Nanobody interface changes against the putative esterase SSO1253

A phenylalanine in a loop near the N-terminus was the landmark of this site on SSO1253, a putative esterase from Sulfolobaceae. In the starting nanobody, side chains from the framework and all three CDRs gathered around its ring. Every structure and outcome here came from predictions of the interface, and none was checked by experiment.

Target sequence: MKNKNLFPMLSVSEVNELLKQEEIFNFIGIEFEKLEKGYSRLKFNFNEKLTRIGGILHGGVVFSAVDYAGSYAVRTLDKVKDGVTAELKINFLKPMKEGPFTVEPRVISEGKRLVVVDISAYDGNSNLCAKALGTWVVYRETNSETQLSS

Starting nanobody: QVQLVETGGGLVQTGGSLRLSCKASGRIDDSYLMGWFRQAPGKERDFVAKILGSGGVATYADSVKGRFTISRDNASNMVYLLMNNLKPEDTAVYYCAAVDARYGLGTFDDPDAYWGQGTQVTVSS

Predicted structure:
């Protein structure tokens, strides 16, 4: 039996609900707003619990949000079953003091196993506050015929 | 390994109601996307409804919206499909399916998806 795609891809709402199982996702307060092929967008709000001494957003929090955003941009690619971060470099360009913060990755190179993603993070005034480049190792479905067994 | 067994099929009159059940045995947790599909004679298998274990988010095919309700009882590993206002075109073998939603963004094309053997629903005019 030849199968078509039998389920629609998870909606943004479903992805957010699934990720509520992860405590760091909830702690940062991440919400995905958009998922498209090779792209995602998430946001989160300012929260004093996310700051370093001096009252700006902790760099580790920004890094975590960037990793989440890049990971889900990668998962929108054709036949990607899973992906893991192999490398992620970030430059912090401006202090992040005023939310909501937005993170937008775009896939810029897609190989069979390696996907390169360019990621930008913005504050609530649309200032570019961080820039990252990362590489994910992806695992894909085989091209084998899918058949039902019982 | 996961096994899925559908029950509750049968013969019903147009406008009637029927409730299908799917019991999952094995490890099914909140990360699994559960769904119902149907296949009428000579047609491809069609999506009916799905439900994500986490938060109970449900999605329906346009042809069944407002008439069918999917629900899930995680404690008993049960998924249900309540079918109201049944029409002859709902006649089909109904299949329960499950896939780990953490992988492949919940597509049932995934070779690791689990399927039941199906239960017949026949709607007479």
């Amino acid at each position: 039996m030849k199968n078509k795609n039998l389920f629609p891809m998870l909606s943004v709402s479903e992805v957010n609900e699934l990720l509520k199982q992860e405590e760091i996702f909830n702690f940062i307060g991440i919400e995905f707003e958009k998922l498209e092929k090779g792209y995602s967008r998430l946001k989160f709000n300012f929260n004093e619990k996310l700051t370093r001494i001096g009252g700006i957003l902790h760099g580790g929090v920004v890094f975590s949000a960037v990793d989440y955003a890049g990971s889900y941009a990668v998962r929108t690619l054709d036949k990607v079953k899973d992906g893991v971060t192999a490398e992620l470099k970030i430059n912090f360009l401006k202090p992040m003091k005023e939310g909501p913060f937005t993170v937008e990755p775009r896939v810029i190179s897609e190989g069979k196993r390696l996907v390169v993603v360019d990621i930008s993070a913005y504050d609530g005034n649309s200032n570019l506050c961080a820039k990252a480049l990362g590489t994910w190792v992806v695992y894909r479905e085989t091209n084998s015929e899918t058949q039902l067994s019982s | 390994q996961v096994q899925l067994v559908e029950t509750g099929g049968g013969l019903v009159q147009t406008g009637g109601s029927l409730r299908l059940s799917c019991k999952a045995s094995g490890r099914i947790d909140d990360s699994y996307l559960m769904g119902w599909f149907r296949q009428a004679p000579g047609k491809e298998r069609d999506f009916v409804a799905k439900i994500l274990g986490s938060g109970g988010v449900a999605t329906y095919a346009d042809s069944v919206k407002g008439r069918f309700t999917i629900s899930r009882d995680n404690a008993s590993n049960m998924v249900y499909l309540l079918m109201n206002n049944l029409k002859p075109e709902d006649t089909a073998v109904y299949y329960c399916a499950a896939v780990d939603a953490r992988y492949g963004l919940g597509t049932f094309d995934d070779p690791d998806a689990y399927w039941g053997q199906g239960t017949q629903v026949t709607v007479s005019s």

Residues were numbered sequentially along each chain, without an antibody numbering scheme. Each mutant was made from and compared with the best design at that point, called the parent.

S31N changed a CDR1 serine that only grazed target L18 and Q21. The mutant ranked better and became the parent. N31 hydrogen-bonded to target Q21, and its longer amide side chain may have reached that helix residue more comfortably.

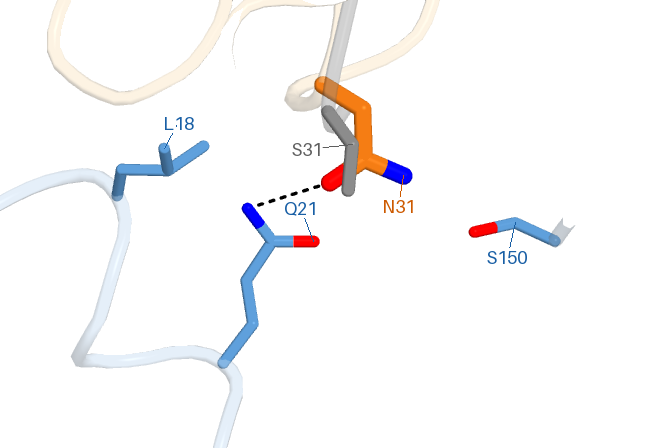
S31N is shown near target L18, Q21 and S150, with the old side chain gray, the new one orange and target residues blue. Throughout, dashed lines are the polar contacts of just the one model drawn; some don't hold up in repeat predictions, and the text doesn't count them.

L52F and V57I were made together in CDR2, where L52 lay against target E14 and E17, and V57 against E14. The pair was expected to enhance affinity and was carried forward. F52 covered target E14, E17 and L18, while I57 spanned S13, E14 and E17, although binder L33 and K50 lost contacts with the target's F7 loop. The larger side chains probably covered the helix more fully, including the nonpolar stems of its glutamates, but their separate contributions were unknown.

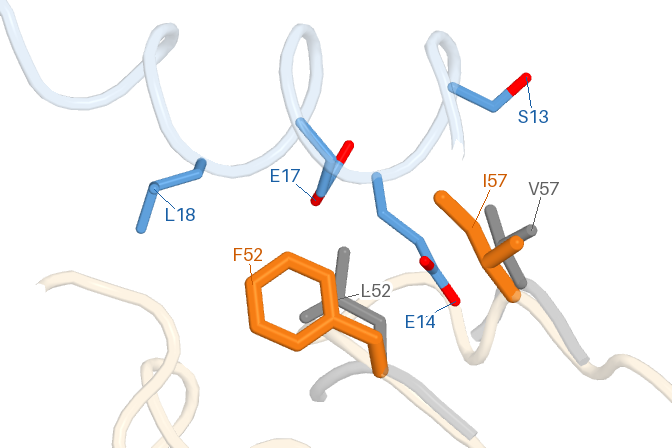
L52F and V57I are shown with target S13, E14, E17 and L18.

In CDR3, L105I was combined with G106A. L105 sat among target M9, L10, Y72, R75 and T76 and shared a backbone hydrogen bond with L10, which G106 only brushed. This mutant ranked worse. I105 kept the same neighbors but lost the hydrogen bond, and A106 made only glancing contact with target P8, M9 and L10. Either change could have disturbed the fit of the loop backbone.

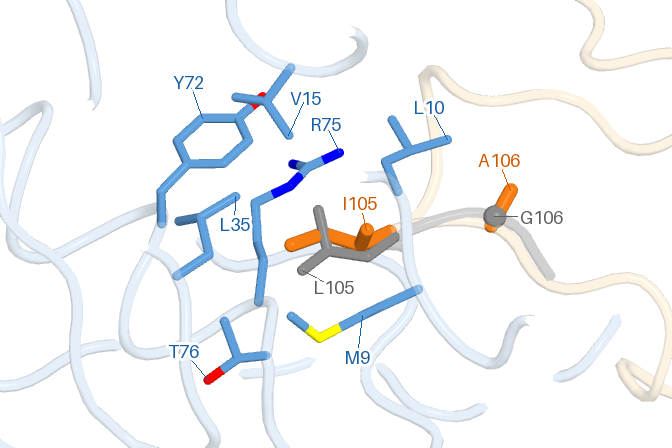
L105I and G106A appear with target M9, L10, Y72, R75 and T76.

F52L replaced the ring lying on target E14, E17 and L18, and A113S changed a CDR3 residue with no stable target contact. Together they were expected to reduce affinity. L52 reached the same helix residues and S113 found no steady partner, so the contacts offered no clear explanation. Leucine may simply have buried less surface.

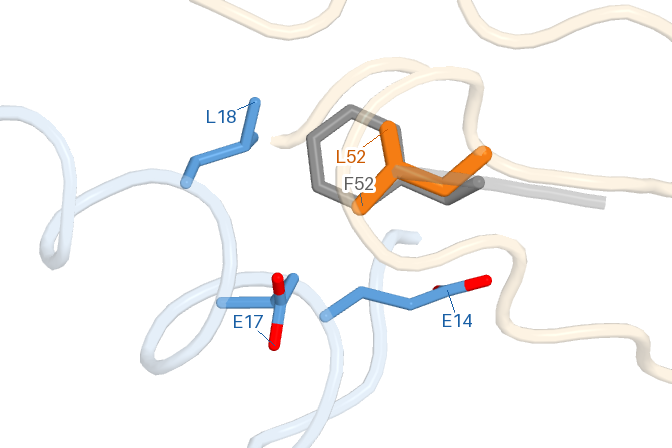
F52L is shown beside target E14, E17 and L18.

Another mutant paired G106A with A113S, at a glycine that skimmed target L10 and an alanine with no lasting partner. It ranked worse than the parent. A106 lightly touched target P8, M9 and L10, while S113 remained unengaged. The added methyl at 106 gained no firm packing in this pose, though the cost could equally have come from the serine.

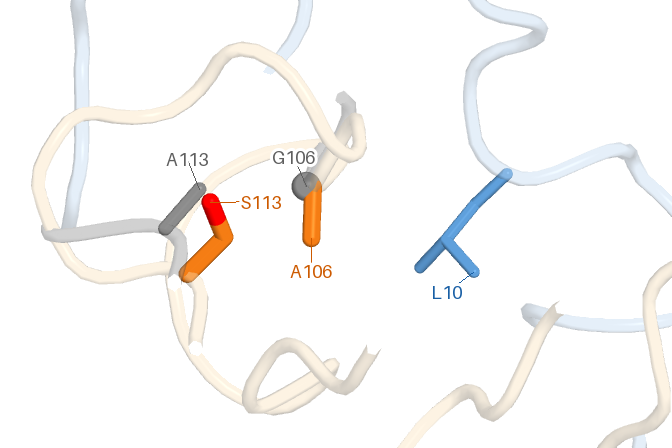
G106A and A113S are shown with target L10.

D109E lengthened a CDR3 aspartate that rested against target F7. The change was expected to reduce affinity. E109 still lay on F7, and binder Y103 gained contact with target K81 and D82, so the contacts did not account for the result.

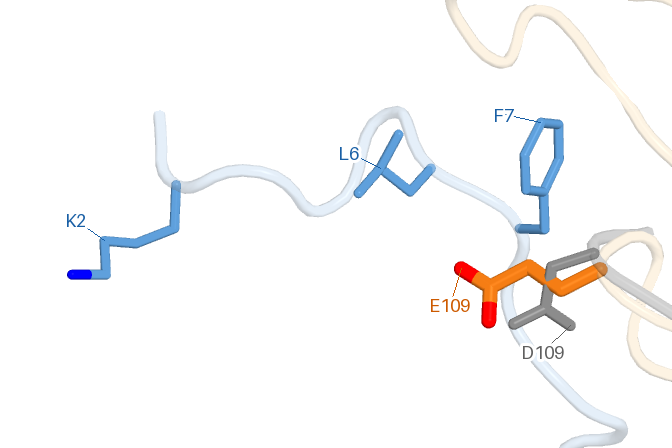
D109E appears alongside target K2, L6 and F7.

L105I was then made alone, at the leucine nestled among target M9, L10, Y72, R75 and T76. The mutant ranked worse. I105 held on to target M9 and L10, including the backbone hydrogen bond, but lost Y72, R75 and T76. Isoleucine branches closer to the backbone than leucine, and that shape probably fitted the pocket less well.

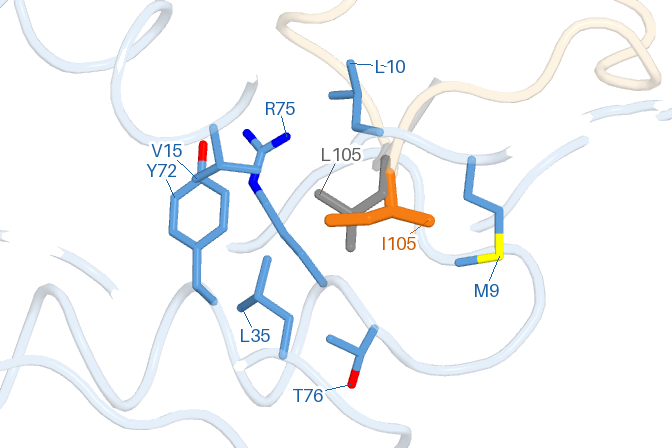
L105I is shown among target M9, L10, V15, L35, Y72, R75 and T76.

G106A was next combined with P111D in CDR3. G106 had only a slight contact with target L10, and P111 leaned on target E141. This combination was expected to enhance affinity, and it became the parent. The pose shifted, with A106 settling against target M9 and T76, and D111 against T142. Binder L33 and K50 regained their hold on the target's F7 loop, while a few contacts went, including the salt bridge from binder D110 to target K81. Replacing the rigid proline may have let the loop seat the alanine methyl, although neither change was tested alone.

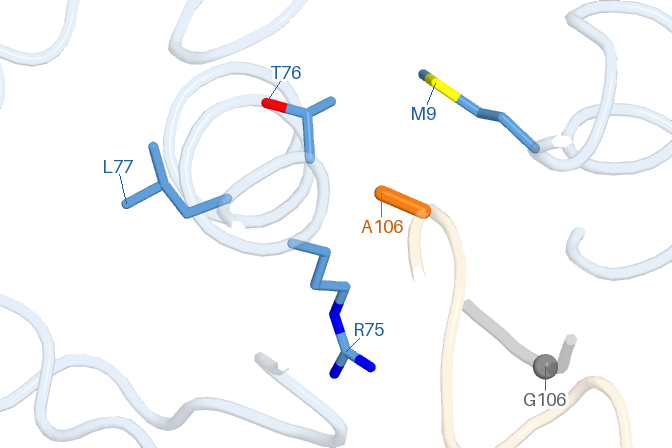
G106A is shown with target M9, R75, T76 and L77, with the old binder laid onto the new pose.

F52R and L105W altered both the ring on target E14, E17 and L18 and the leucine in the pocket, which now also included target V15. The mutant ranked far worse, and no reliable binding arrangement emerged. Tryptophan may have been too large for the pocket, or arginine a poor substitute for a flat nonpolar ring, but there were no trustworthy contacts to tell these apart.

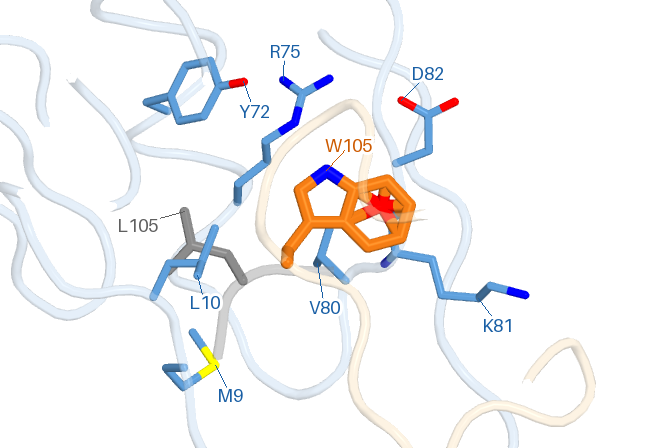
L105W appears with target M9, L10, Y72, R75, V80, K81 and D82.

Y103I and G104R changed neighbors in CDR3. Y103 lay against target D82 and Q147, and the G104 backbone hydrogen-bonded to that of target K81. The pair was expected to reduce affinity sharply. I103 hardly reached target V80 and K81, and R104 lay on K79 and V80 without the backbone bond. Binder L105, A106 and T107 each lost contacts too, suggesting that removing the ring, the flexible glycine or both had unseated this stretch.

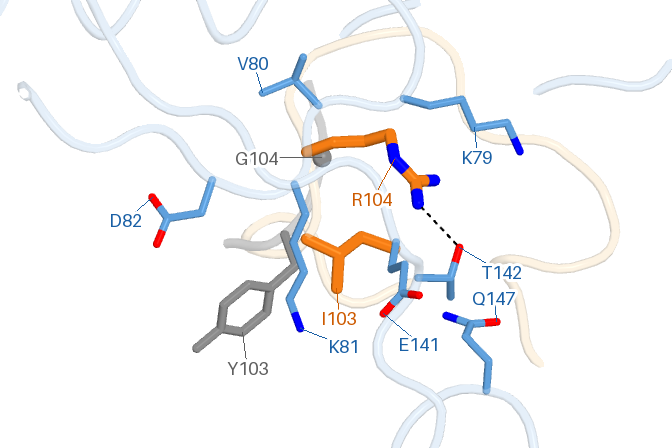
Y103I and G104R are shown near target K79, V80, K81, D82 and Q147.

F52L and I57V returned CDR2 to its starting sequence, at positions that together covered target S13, E14, E17 and L18. The result ranked worse. L52 kept the same partners, but V57 no longer reached target S13. Binder K50 also lost its hydrogen bond to the target P8 backbone, and binder Y103 left target Q147. This supported the idea that the bulkier pair suited the helix.

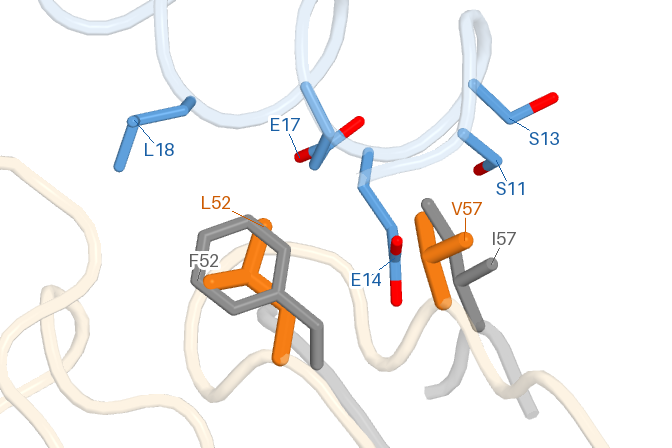
F52L and I57V appear beside target S11, S13, E14, E17 and L18.

L105R and D109S replaced the pocket leucine and an aspartate that, in this parent, formed a salt bridge with target K81. A large reduction in affinity was expected. R105 made only faint contacts, including with target L10 and R75, and lost the backbone bond, while S109 merely grazed target N3. A charged side chain probably could not settle into the largely nonpolar pocket, and losing the salt bridge may have added to the cost.

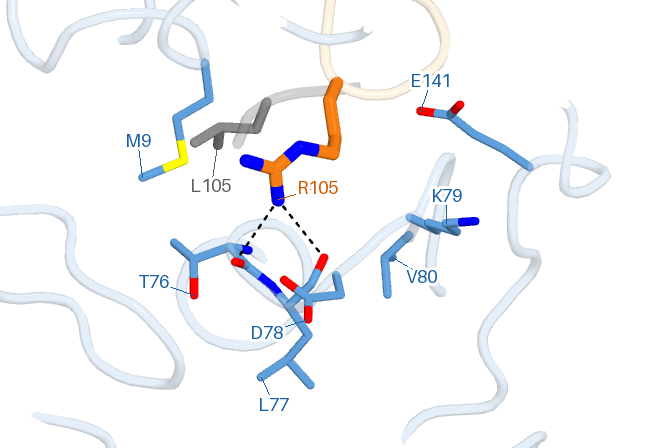
L105R is shown with target M9, T76, L77, D78, K79, V80 and E141.

N31S and A106G restored two starting residues, where N31 hydrogen-bonded to target Q21 and A106 sat against target M9 and T76. This mutant ranked far worse. S31 still bonded to Q21, and G106 formed a backbone hydrogen bond with target R75. However, the alanine's packing was gone, and binder L105 lost target M9 and T76. The methyl may have helped seat its neighbor, though its share could not be separated from that of N31.

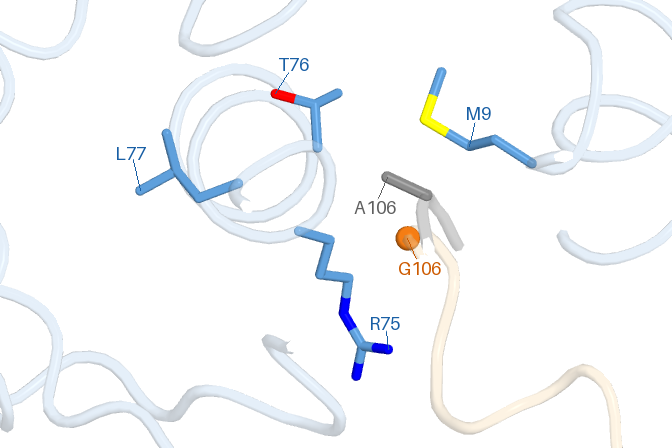
A106G appears next to target M9, R75, T76 and L77.

R102Y and D109Y put two tyrosines into CDR3. R102 had skirted target L18, R75 and K81, while D109 paired with the charge of K81. The changes were expected to reduce affinity greatly. Y102 only brushed target L18, and Y109 spread over target N3, K4, K81 and E141. The salt bridge disappeared, as did the backbone bonds from binder G104 and L105 to target K81 and L10. The new packing apparently could not make up for those anchors.

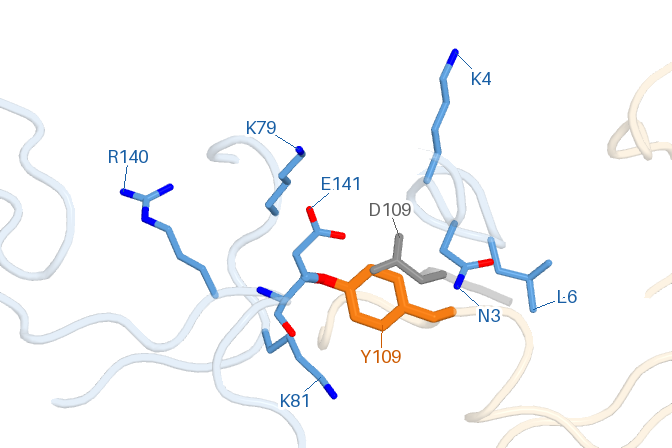
D109Y is shown among target N3, K4, L6, K79, K81, R140 and E141.

F52P and Y103G exchanged two aromatic residues, one on target E14, E17 and L18 and the other on target D82 and Q147. The mutant ranked far worse and could not be placed on the target with confidence. Losing both rings was a plausible cause, as was a change in loop shape from the restrictive proline or the flexible glycine.

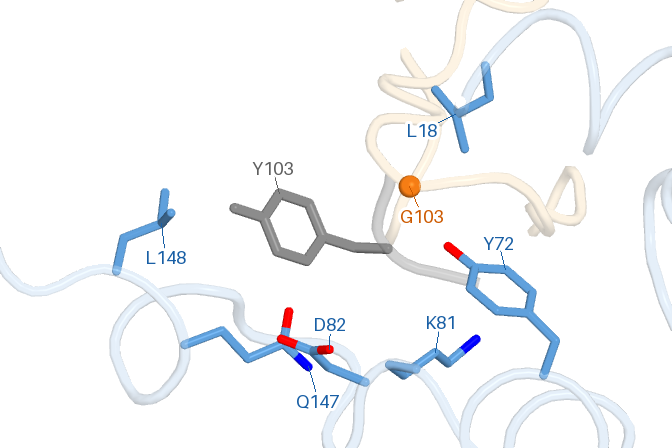
Y103G is shown with target L18, Y72, K81, D82 and Q147, with the mutant laid onto the parent's pose.

L33P and G35R changed CDR1 beside target F7, which L33 pressed against and G35 scarcely met. Affinity was expected to be much reduced. The pose moved, P33 had no stable contact, and R35 lay on F7 while binder F47 and K50 came away from it. New contacts, including a salt bridge from binder D46 to target K4, did not compensate. Arginine probably crowded the space around the ring, and proline may have distorted the supporting strand.

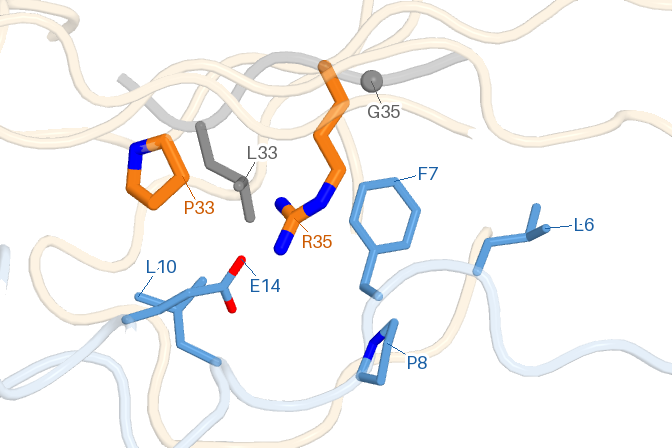
L33P and G35R appear with target L6, F7, P8, L10 and E14.

The best design overall carried S31N, L52F, V57I, G106A and P111D. It ranked far better than the starting nanobody, and its interface was predicted with confidence.

Final nanobody: QVQLVETGGGLVQTGGSLRLSCKASGRIDDNYLMGWFRQAPGKERDFVAKIFGSGGIATYADSVKGRFTISRDNASNMVYLLMNNLKPEDTAVYYCAAVDARYGLATFDDDDAYWGQGTQVTVSS

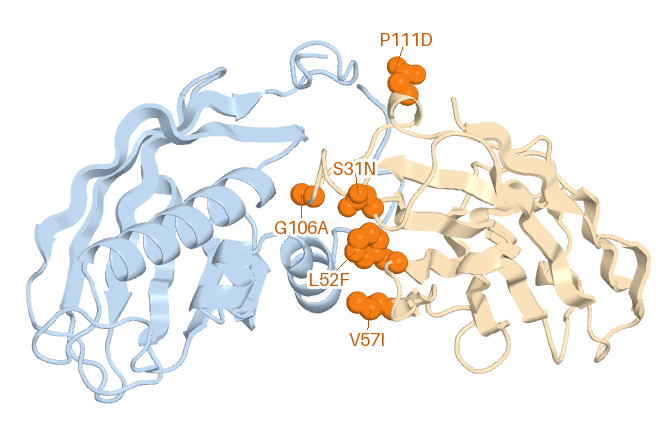
The whole final complex is shown with the target pale blue, the binder pale orange and the side chains that differ from the start as orange spheres.

The predictions favored a binder that enclosed target F7 with nonpolar and aromatic side chains, supplied by L33, F37, F47, V99 and F108, with a small G35 beside them. Along the target helix they favored the bulky nonpolar pair F52 and I57, flanked by polar links from binder K50 to target E14 and from binder N31 to target Q21.

In CDR3, the preferred residue at 105 was leucine, filling the pocket formed by target M9, L10, V15, Y72, R75 and T76. Around it, the best design had an aromatic Y103, backbone hydrogen bonds from G104 and L105, and aspartates at 109 and 112 facing target K81. Alanine at 106 was favored only in the company of D111. The changes to avoid, by these predictions, were isoleucine at 105, glutamate at 109, and combinations that put charge or great bulk into the leucine pocket, removed the rings at 52 or 103, broke the backbone bonds, or crowded target F7.